# Redesigning a minibinder for a ginger dirigent protein

The target is a dirigent protein from Zingiber officinale, or possibly one domain of it: MTPPLHLLLLLLLLFSAPRPSTAQLPTATHLHFFLHEIFSVGDPGATAVSAAGGNDPSAFGFVGVYDDVLREGPEVDSAPIGRAQGFNAEVSSLAGHVEFLTIFSLVFTSGELNGSSLAVAGRSVVEGAATSERSIVGGTGIFQSAKGYVVSRPLTAPATRLLLEFDAYILHH

The starting binder has 66 residues: MKLRPYDPDTDDPFTDRASAYRGTLEEIEEVIERRRKHYAEKLLSEFLATVDGDEQTKKRVAAFLR

In silico complex, binder last:
């Protein structure tokens, strides 16, 4: 007398009851925003300057420092929501290679994020890809103990500006 | 900027407006995947419109290196 297969499977499911999960899962957060930079040599309104290596960002040893506005939209007059503050350096000495190491803080000043920050570090490599991924290595405020990554992509902008669209994937508690 | 739960019935992750969504790992991974696909389609369309030696494509690569 063998029970039917579906009865055996049902009994296995009943005796294999899922373990109750008491583990605290981190909060997952997605942020979408726009970084606006003014890069114009000698402009008192510039938000980015060359700190080393002249004004050629493709040169080994170039260092750029920035304090760019984060905004709600791609428009230059859209509402500000924070700052991206940090630097990048051209770190590849190999001929024909351009690689930036970037380190920056995303500091939020709007709404529920006000006073919180994310620490970002990673490299960018020049190839036909339109996106860059960098690691979230920490945070403050609501983002304390944050891990994750950001993806950035350039949008069309005038020659003296850089406009980047950001997506952040954040695990934090 | 409002940090709110993602609602696939009412939220549009394809807008050009800033947003802040919270949720489970799976919900937020879905938002990111949908945005990646959308951006990839936009990039392909822009490439196809600019295939004849576009100076903007060169600028985007240079800006991306930041």
């Amino acid at each position: 007398m063998t029970p039917p297969l579906h009865l055996l499977l049902l009994l296995l499911l009943l005796f294999s009851a899922p373990r109750p999960s008491t583990a605290q899962l981190p909060t997952a957060t997605h942020l979408h925003f726009f970084l606006h930079e003014i890069f114009s040599v000698g402009d008192p309104g510039a938000t980015a300057v060359s700190a080393a290596g002249g004004n050629d960002p493709s040169a080994f040893g170039f260092v750029g420092v920035y304090d760019d506005v984060l905004r709600e939209g791609p428009e230059v007059d859209s509402a500000p929501i924070g700052r991206a503050q940090g630097f990048n350096a051209e770190v590849s000495s190999l001929a024909g290679h351009v690689e930036f190491l970037t380190i920056f803080s995303l500091v939020f000043t709007s709404g529920e994020l006000n006073g919180s920050s994310l620490a970002v570090a990673g490299r960018s490599v020049v190839e036909g890809a339109a996106t860059s991924e960098r690691s979230i290595v920490g945070g403050t405020g609501i983002f304390q103990s944050a891990k994750g990554y950001v993806v950035s992509r350039p949008l069309t902008a005038p020659a003296t500006r850089l406009l980047l669209e950001f997506d952040a994937y954040i695990l934090h508690h | 900027m409002k940090l709110r739960p993602y609602d696939p019935d009412t939220d549009d992750p394809f807008t050009d407006r800033a947003s802040a969504y919270r949720g489970t790992l799976e919900e937020i991974e879905e938002v990111i995947e949908r945005r990646r696909k959308h951006y990839a389609e936009k990039l392909l369309s822009e490439f196809l419109a600019t295939v004849d030696g576009d100076e903007q494509t060169k600028k985007r690569v240079a800006a991306f290196l930041r």

The site is mostly β-strand. The binder's short strand pairs with target H30 and H32, while its first helix lies across Y169 toward R153, E165 and D167. Its early loops reach target E72, E75 and S110 to L113. All structures and outcomes here are computed, so experiments might show something different.

Each variant is made from the parent, the best design so far. Changes always refer to binder residues.

## 1. T15->H/R35->S

Loop residue T15 grazes target H32. R35, on the first helix, hydrogen-bonds to H32 and forms salt bridges with target E165 and D167. With both changes, the complex is predicted to be far more loosely bound, and no reliable pose emerges. Serine cannot replace arginine's charge or reach, a plausible cause, although H15 may contribute.

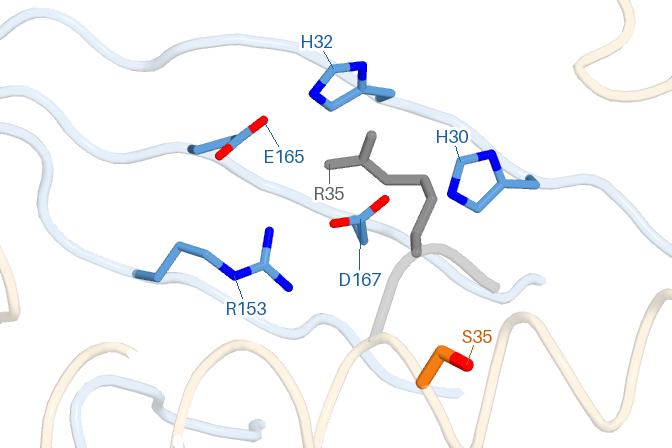
R35->S overlaid on the parent's pose near target H32, E165 and D167, with the old side chain gray, the new one orange and target residues blue. Dashes in these pictures mark polar contacts in a single prediction; only those that persist from model to model count as bonds in the text.

## 2. I28->F/H38->K

Both sit on the first helix: I28 against target A28, T29, H30 and Y169, and H38 without a lasting contact. The prediction places this variant above the parent, and both changes are kept. F28 has the same neighbors and may cover them more fully. K38 has no stable partner either, but the credit cannot be divided.

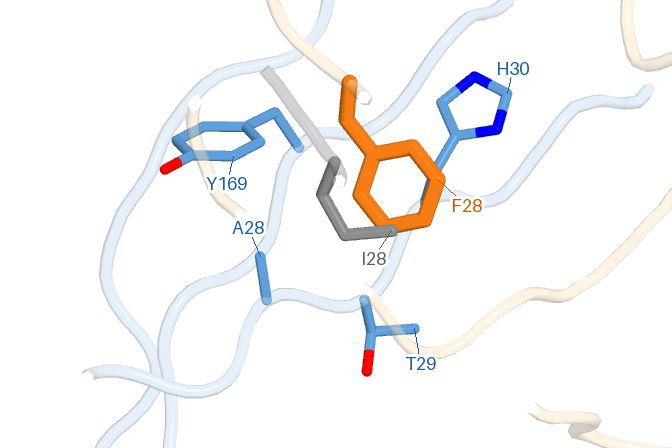
I28->F beside target A28, T29, H30 and Y169.

## 3. L43->P

L43, in the loop after the first helix, makes no persistent target contact. Against the parent, this variant ranks far higher for predicted binding and is carried forward. The pose shifts, although P43 only brushes target G128 to A130. Binder K42 gains a backbone hydrogen bond with target A130, and binder L44 packs against V126. Proline probably shapes the loop so that its neighbors can engage.

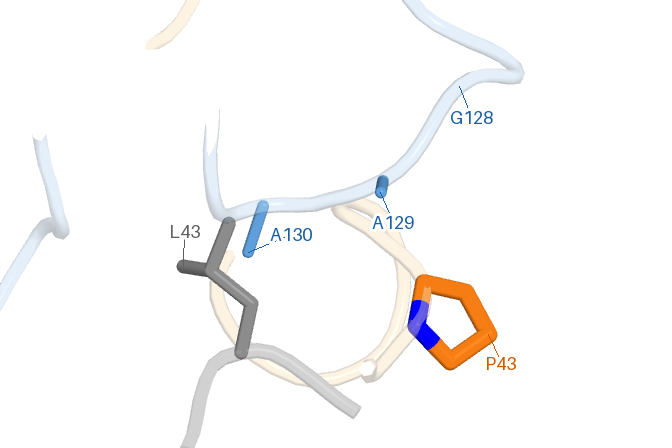
L43->P near target G128, A129 and A130, with the old binder overlaid on the new pose.

## 4. F14->D/R60->L

Loop residue F14 has no regular partner. R60, on the third helix, lies against target F39 and hydrogen-bonds to its backbone and to S50. Predicted binding goes up, and this becomes the parent. D14 remains free, while L60 and binder Q56 pack on target P57, and binder F47 meets L155. Leucine may suit this nonpolar spot, though removing an unused phenylalanine could also help.

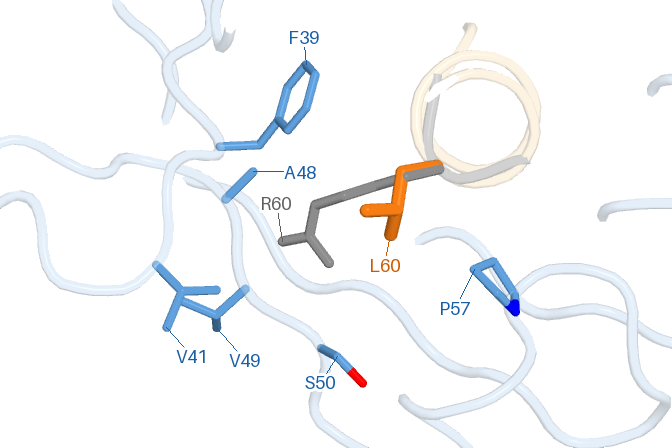
R60->L near target F39, S50 and P57.

## 5. F64->W

F64, on the third helix, nestles among target E37, A48, F62, G64 and Y66. The predicted effect on binding is about neutral, so the parent stays. Tryptophan keeps these neighbors and adds target F39 and V49. There seems to be room for a larger ring, but no reward for it.

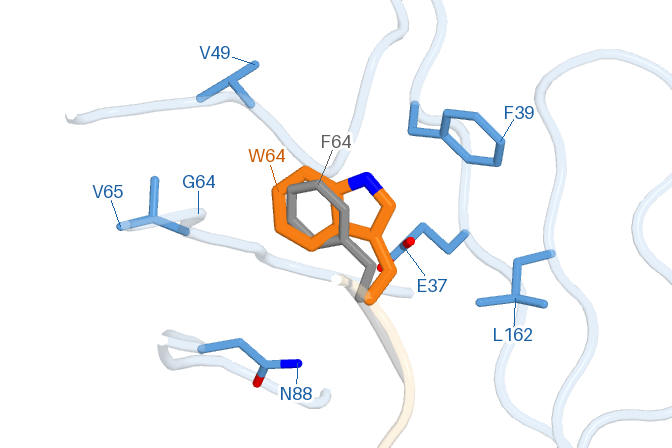
F64->W among target E37, F39, V49 and G64.

## 6. V61->I

On the same helix, V61 touches target F39 and A157. With isoleucine, the modelled complex seems just as tightly bound, and valine is retained. The partners are unchanged, suggesting that either branched hydrophobic side chain serves.

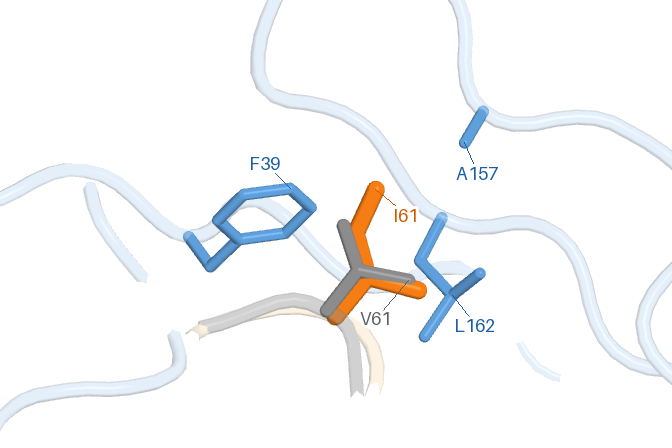
V61->I near target F39 and A157.

## 7. A18->L/I32->F

A18, just before the binder's strand, packs on target F33 and E72 and shares a backbone hydrogen bond with E72. I32, on the first helix, rests on target Y169. The calculation puts this variant below the parent. F32 adds target Y149 and V151, but L18 loses F33, and binder P13 leaves H30 and H32. Extra bulk at either position may unseat the neighboring loop.

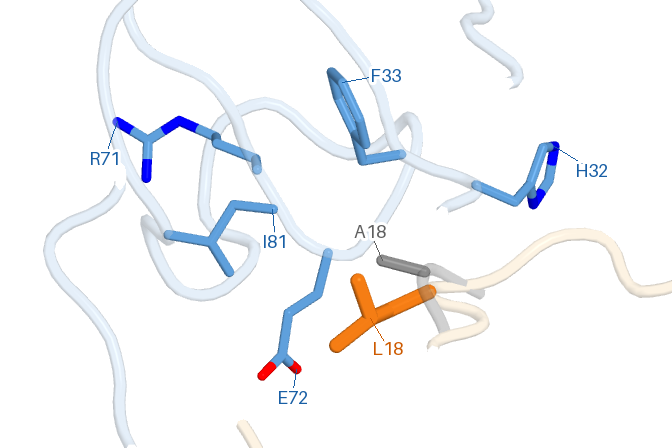
A18->L near target H32, F33 and E72.

## 8. Y21->P

Y21 belongs to the binder's strand and pairs with the backbone of target H30. Compared with the parent, the variant ranks far lower for predicted binding. P21 merely skims target T27 and A28, and the binder's N-terminus loses its hydrogen bonds to S110 and E112. Proline has no amide hydrogen and fits strands poorly, which likely explains the broken pairing.

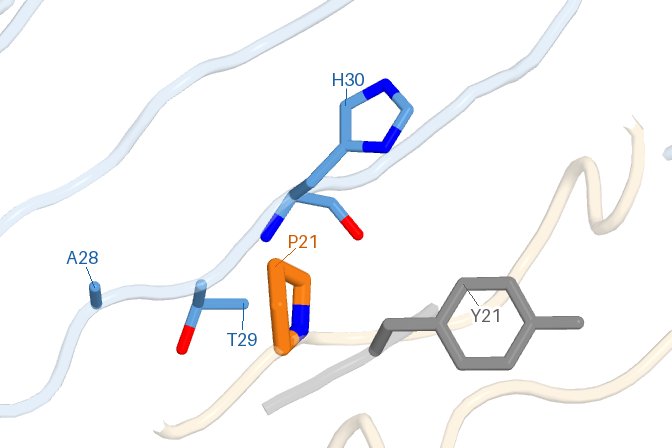
Y21->P beside target A28, T29 and H30.

## 9. R17->F/A18->S

Loop residue R17 makes a backbone hydrogen bond with target H32 and a salt bridge with E75, while A18 touches F33 and E72. Predicted binding falls sharply. F17 lies on target E72 and G73, having lost both polar links. S18 hydrogen-bonds to the E72 backbone but leaves F33. Losing the charge pair is a reasonable suspect, though neither change is tested alone.

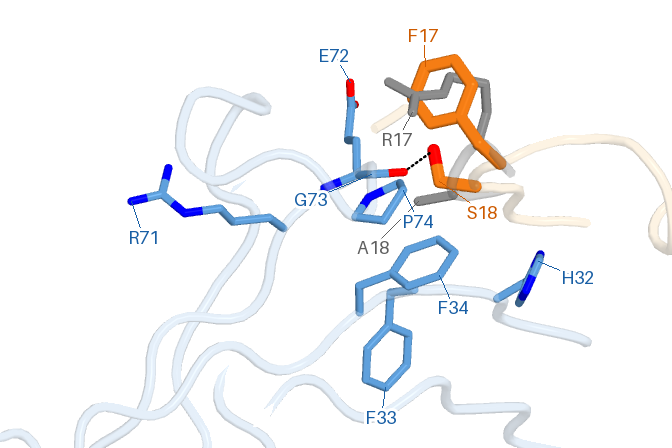
R17->F/A18->S near target H32, F33, E72 and G73.

## 10. K42->Y

Loop residue K42 shares a backbone hydrogen bond with target A130. The modelled effect is comparable binding, and the parent stands. Tyrosine preserves that bond and adds packing on A130, so the main chain seems to matter more here than the side chain.

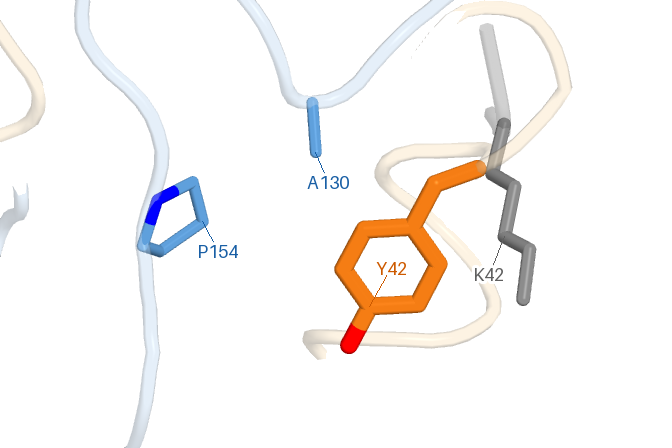
K42->Y near target A130 and P154.

## 11. R17->K/E41->K

R17 links to target H32 and E75, and loop residue E41 lies against target A129. With both lysines, the complex is expected to be more loosely bound. K17 keeps the backbone bond but loses the salt bridge. K41 still touches A129, while binder Y39 loses a hydrogen bond to target E165. Lysine may lack the reach to E75, but the charge reversal at 41 could matter too.

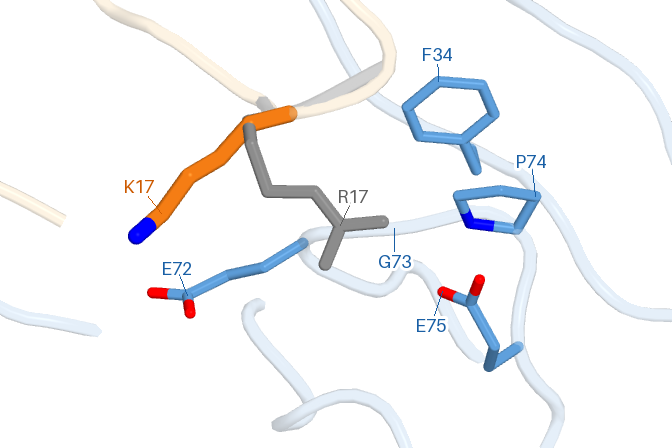
R17->K near target E72, P74 and E75.

## 12. Y39->F/P43->F

Y39, on the first helix, packs on target R153 and hydrogen-bonds to E165. P43 grazes target G128 to A130. The prediction places this pair far below the parent. Binder F39 touches target T131, R153 and E165 without the hydrogen bond, and F43 packs on G128. Binder F47 loses target L155 to A157. Both the missing hydroxyl and a loop no longer restrained by proline could be responsible.

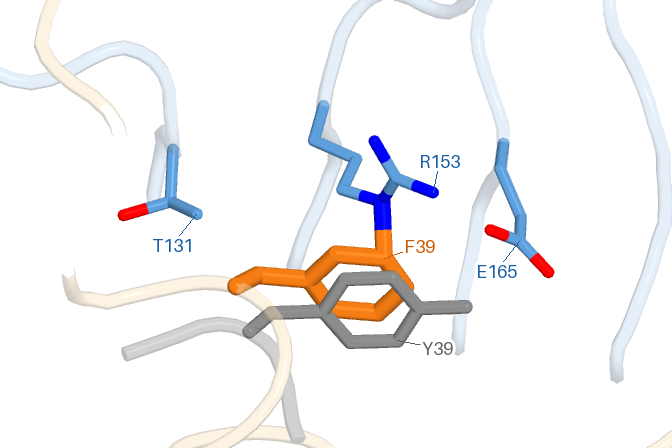
Y39->F near target T131, R153 and E165.

## 13. T24->Q

T24, immediately before the first helix, has only a glancing contact with target A28. Set against the parent, this variant ranks far lower for predicted binding. Q24 brushes target P26, the pose shifts, and the binder's N-terminus loses contacts with I81, S110 and E112. Threonine often caps the start of a helix, so I suspect a structural role that its sparse contacts do not reveal.

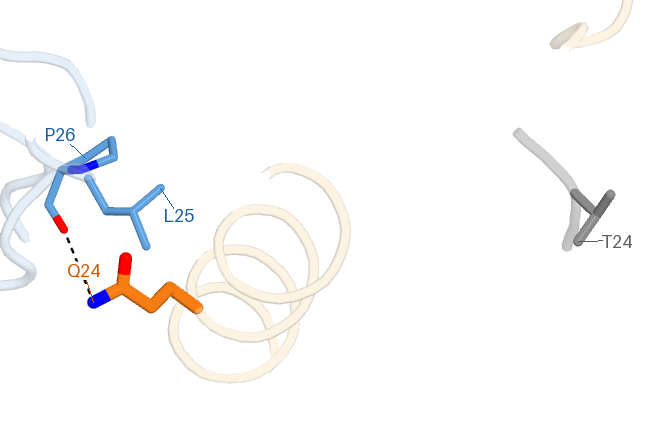
T24->Q near target L25 and P26, with the old binder overlaid on the new pose.

## 14. D16->Y

Loop residue D16 sits close to the like charge of target E75. Predicted binding is down. Tyrosine removes that apparent repulsion and packs on target F34 and P74, while binder L3 loses packing on E112. The contacts do not readily explain the result; aspartate may support the loop's shape.

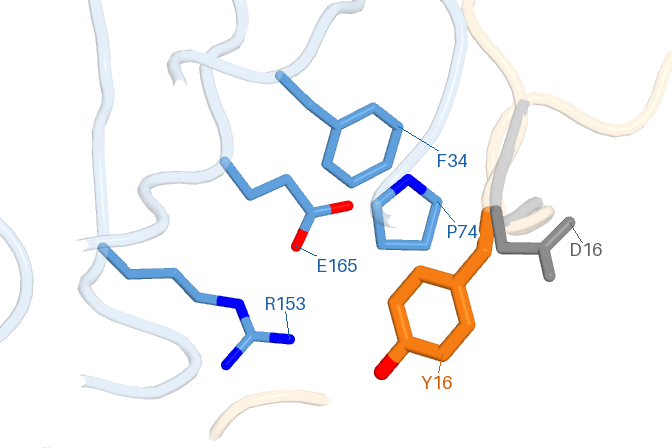
D16->Y near target F34 and P74.

## 15. R17->K/L65->Y

R17 forms the salt bridge to target E75. Near the C-terminus, L65 packs on target P154 and L162, and its backbone bonds to N88. The computed effect is weaker binding. Y65 gains hydrogen bonds to target A130, S132 and S152 but gives up N88 and L162. K17 again loses E75. Both K17 variants fall short, which points toward arginine without isolating it.

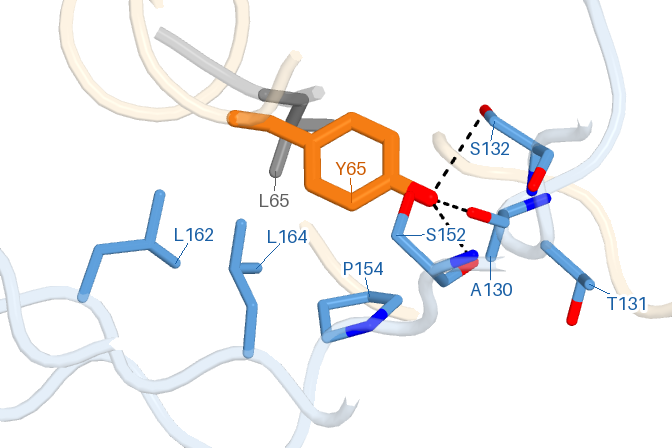
L65->Y among target A130, S132, S152, P154 and L162.

## 16. S19->P

S19, in the binder's strand, pairs with the backbone of target H32. With proline, the predicted complex is far more loosely bound. P19 retains a backbone bond and packs on H32, but binder R17 loses its own bond to that residue. The ring probably distorts the approach to the strand.

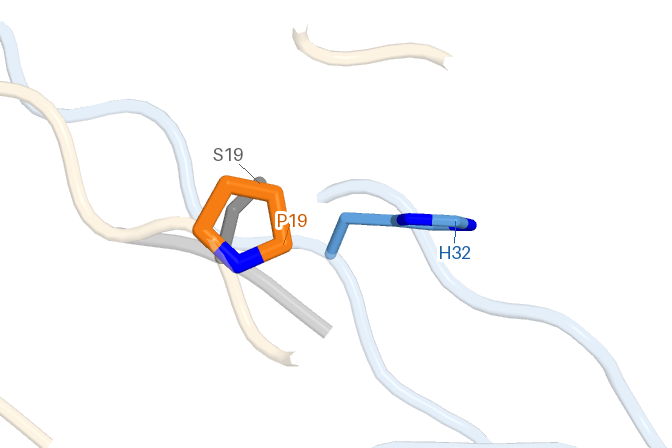
S19->P beside target H32.

## 17. P43->L/L60->V

P43 skims target G128 to A130, and L60 packs on target P57. The calculation puts this variant far below the parent. The pose shifts, L43 only brushes A130, V60 has no lasting contact, and binder R35 loses its salt bridge to target E165. Undoing the proline gain from variant 3 probably contributes, and valine may be too short as well.

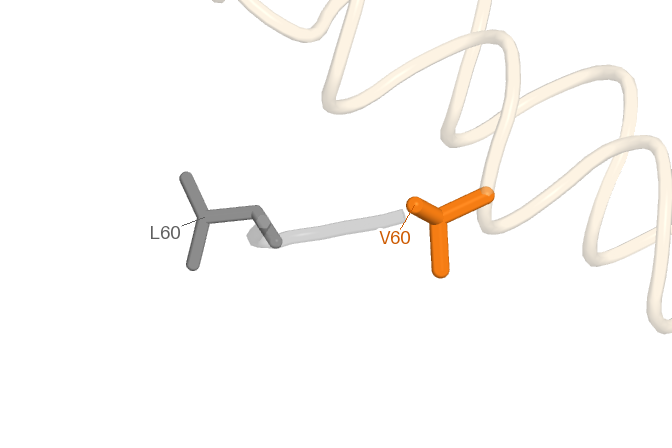
L60->V with the old binder overlaid on the new pose and no target residue near enough to draw.

## 18. G23->P

G23, between the binder's strand and first helix, has a backbone hydrogen bond with target A28. This variant ranks above the parent for predicted binding and replaces it. P23 trades that bond for packing on A28. Binder L25 meets target P26, and F28 regains Y169. Stiffening a flexible turn may outweigh the lost bond.

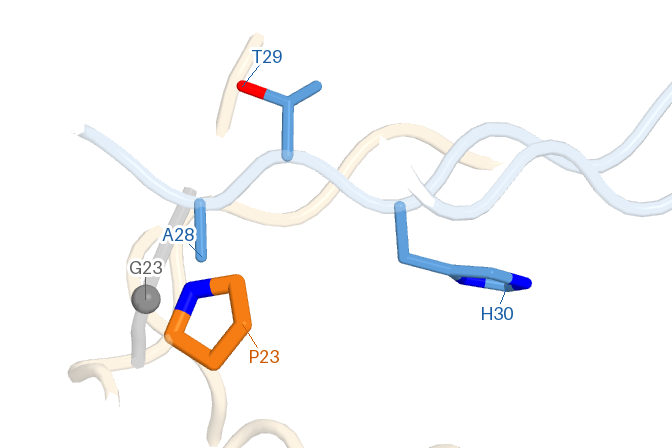
G23->P near target A28, T29 and H30.

## 19. K38->H

In this parent, K38 on the first helix packs on target R153 and forms salt bridges with E165 and D167. Predicted binding drops, so lysine stays. Histidine only grazes R153, and although binder R35 picks up E165, it leaves Y169. A shorter, mostly neutral side chain seems less suited to this acidic pair.

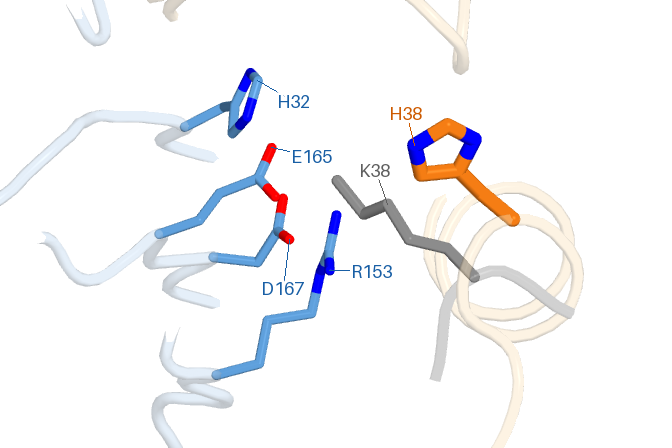
K38->H near target R153, E165 and D167.

## What the predictions favor

The best design is variant 18: MKLRPYDPDTDDPDTDRASAYRPTLEEFEEVIERRRKKYAEKPLSEFLATVDGDEQTKKLVAAFLR

It carries F14->D/G23->P/I28->F/H38->K/L43->P/R60->L and is predicted to bind far better than the start, with a confidently modelled interface.

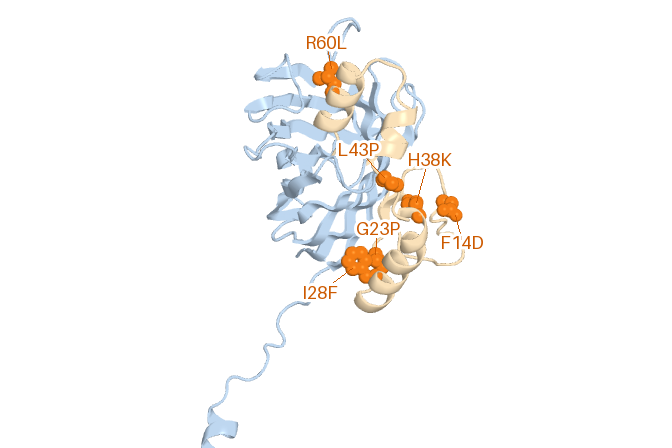
The final complex, with the target pale blue, the binder pale orange and side chains that differ from the start as orange spheres.

The predictions favor an intact binder strand at 19 and 21, paired with target H32 and H30. They also favor long, positive side chains facing the target's acids: R17 toward E75, and R35 and K38 toward E165 and D167. Only K38 is tested alone.

Hydrophobic packing completes the interface. Binder F28 and I32 cover target Y169, L60 meets F39 and P57, and F47 lies along P154 to A157. Valine or isoleucine serves at binder 61, and phenylalanine or tryptophan at 64.

Proline is favored in the binder's loops at 23 and 43, but should be avoided in its strand. Keep T24 and D16, whose contacts understate their apparent value, and, more tentatively, A18 and Y39. Adding bulk merely to gain contacts brings no predicted benefit at 16, 42 or 64.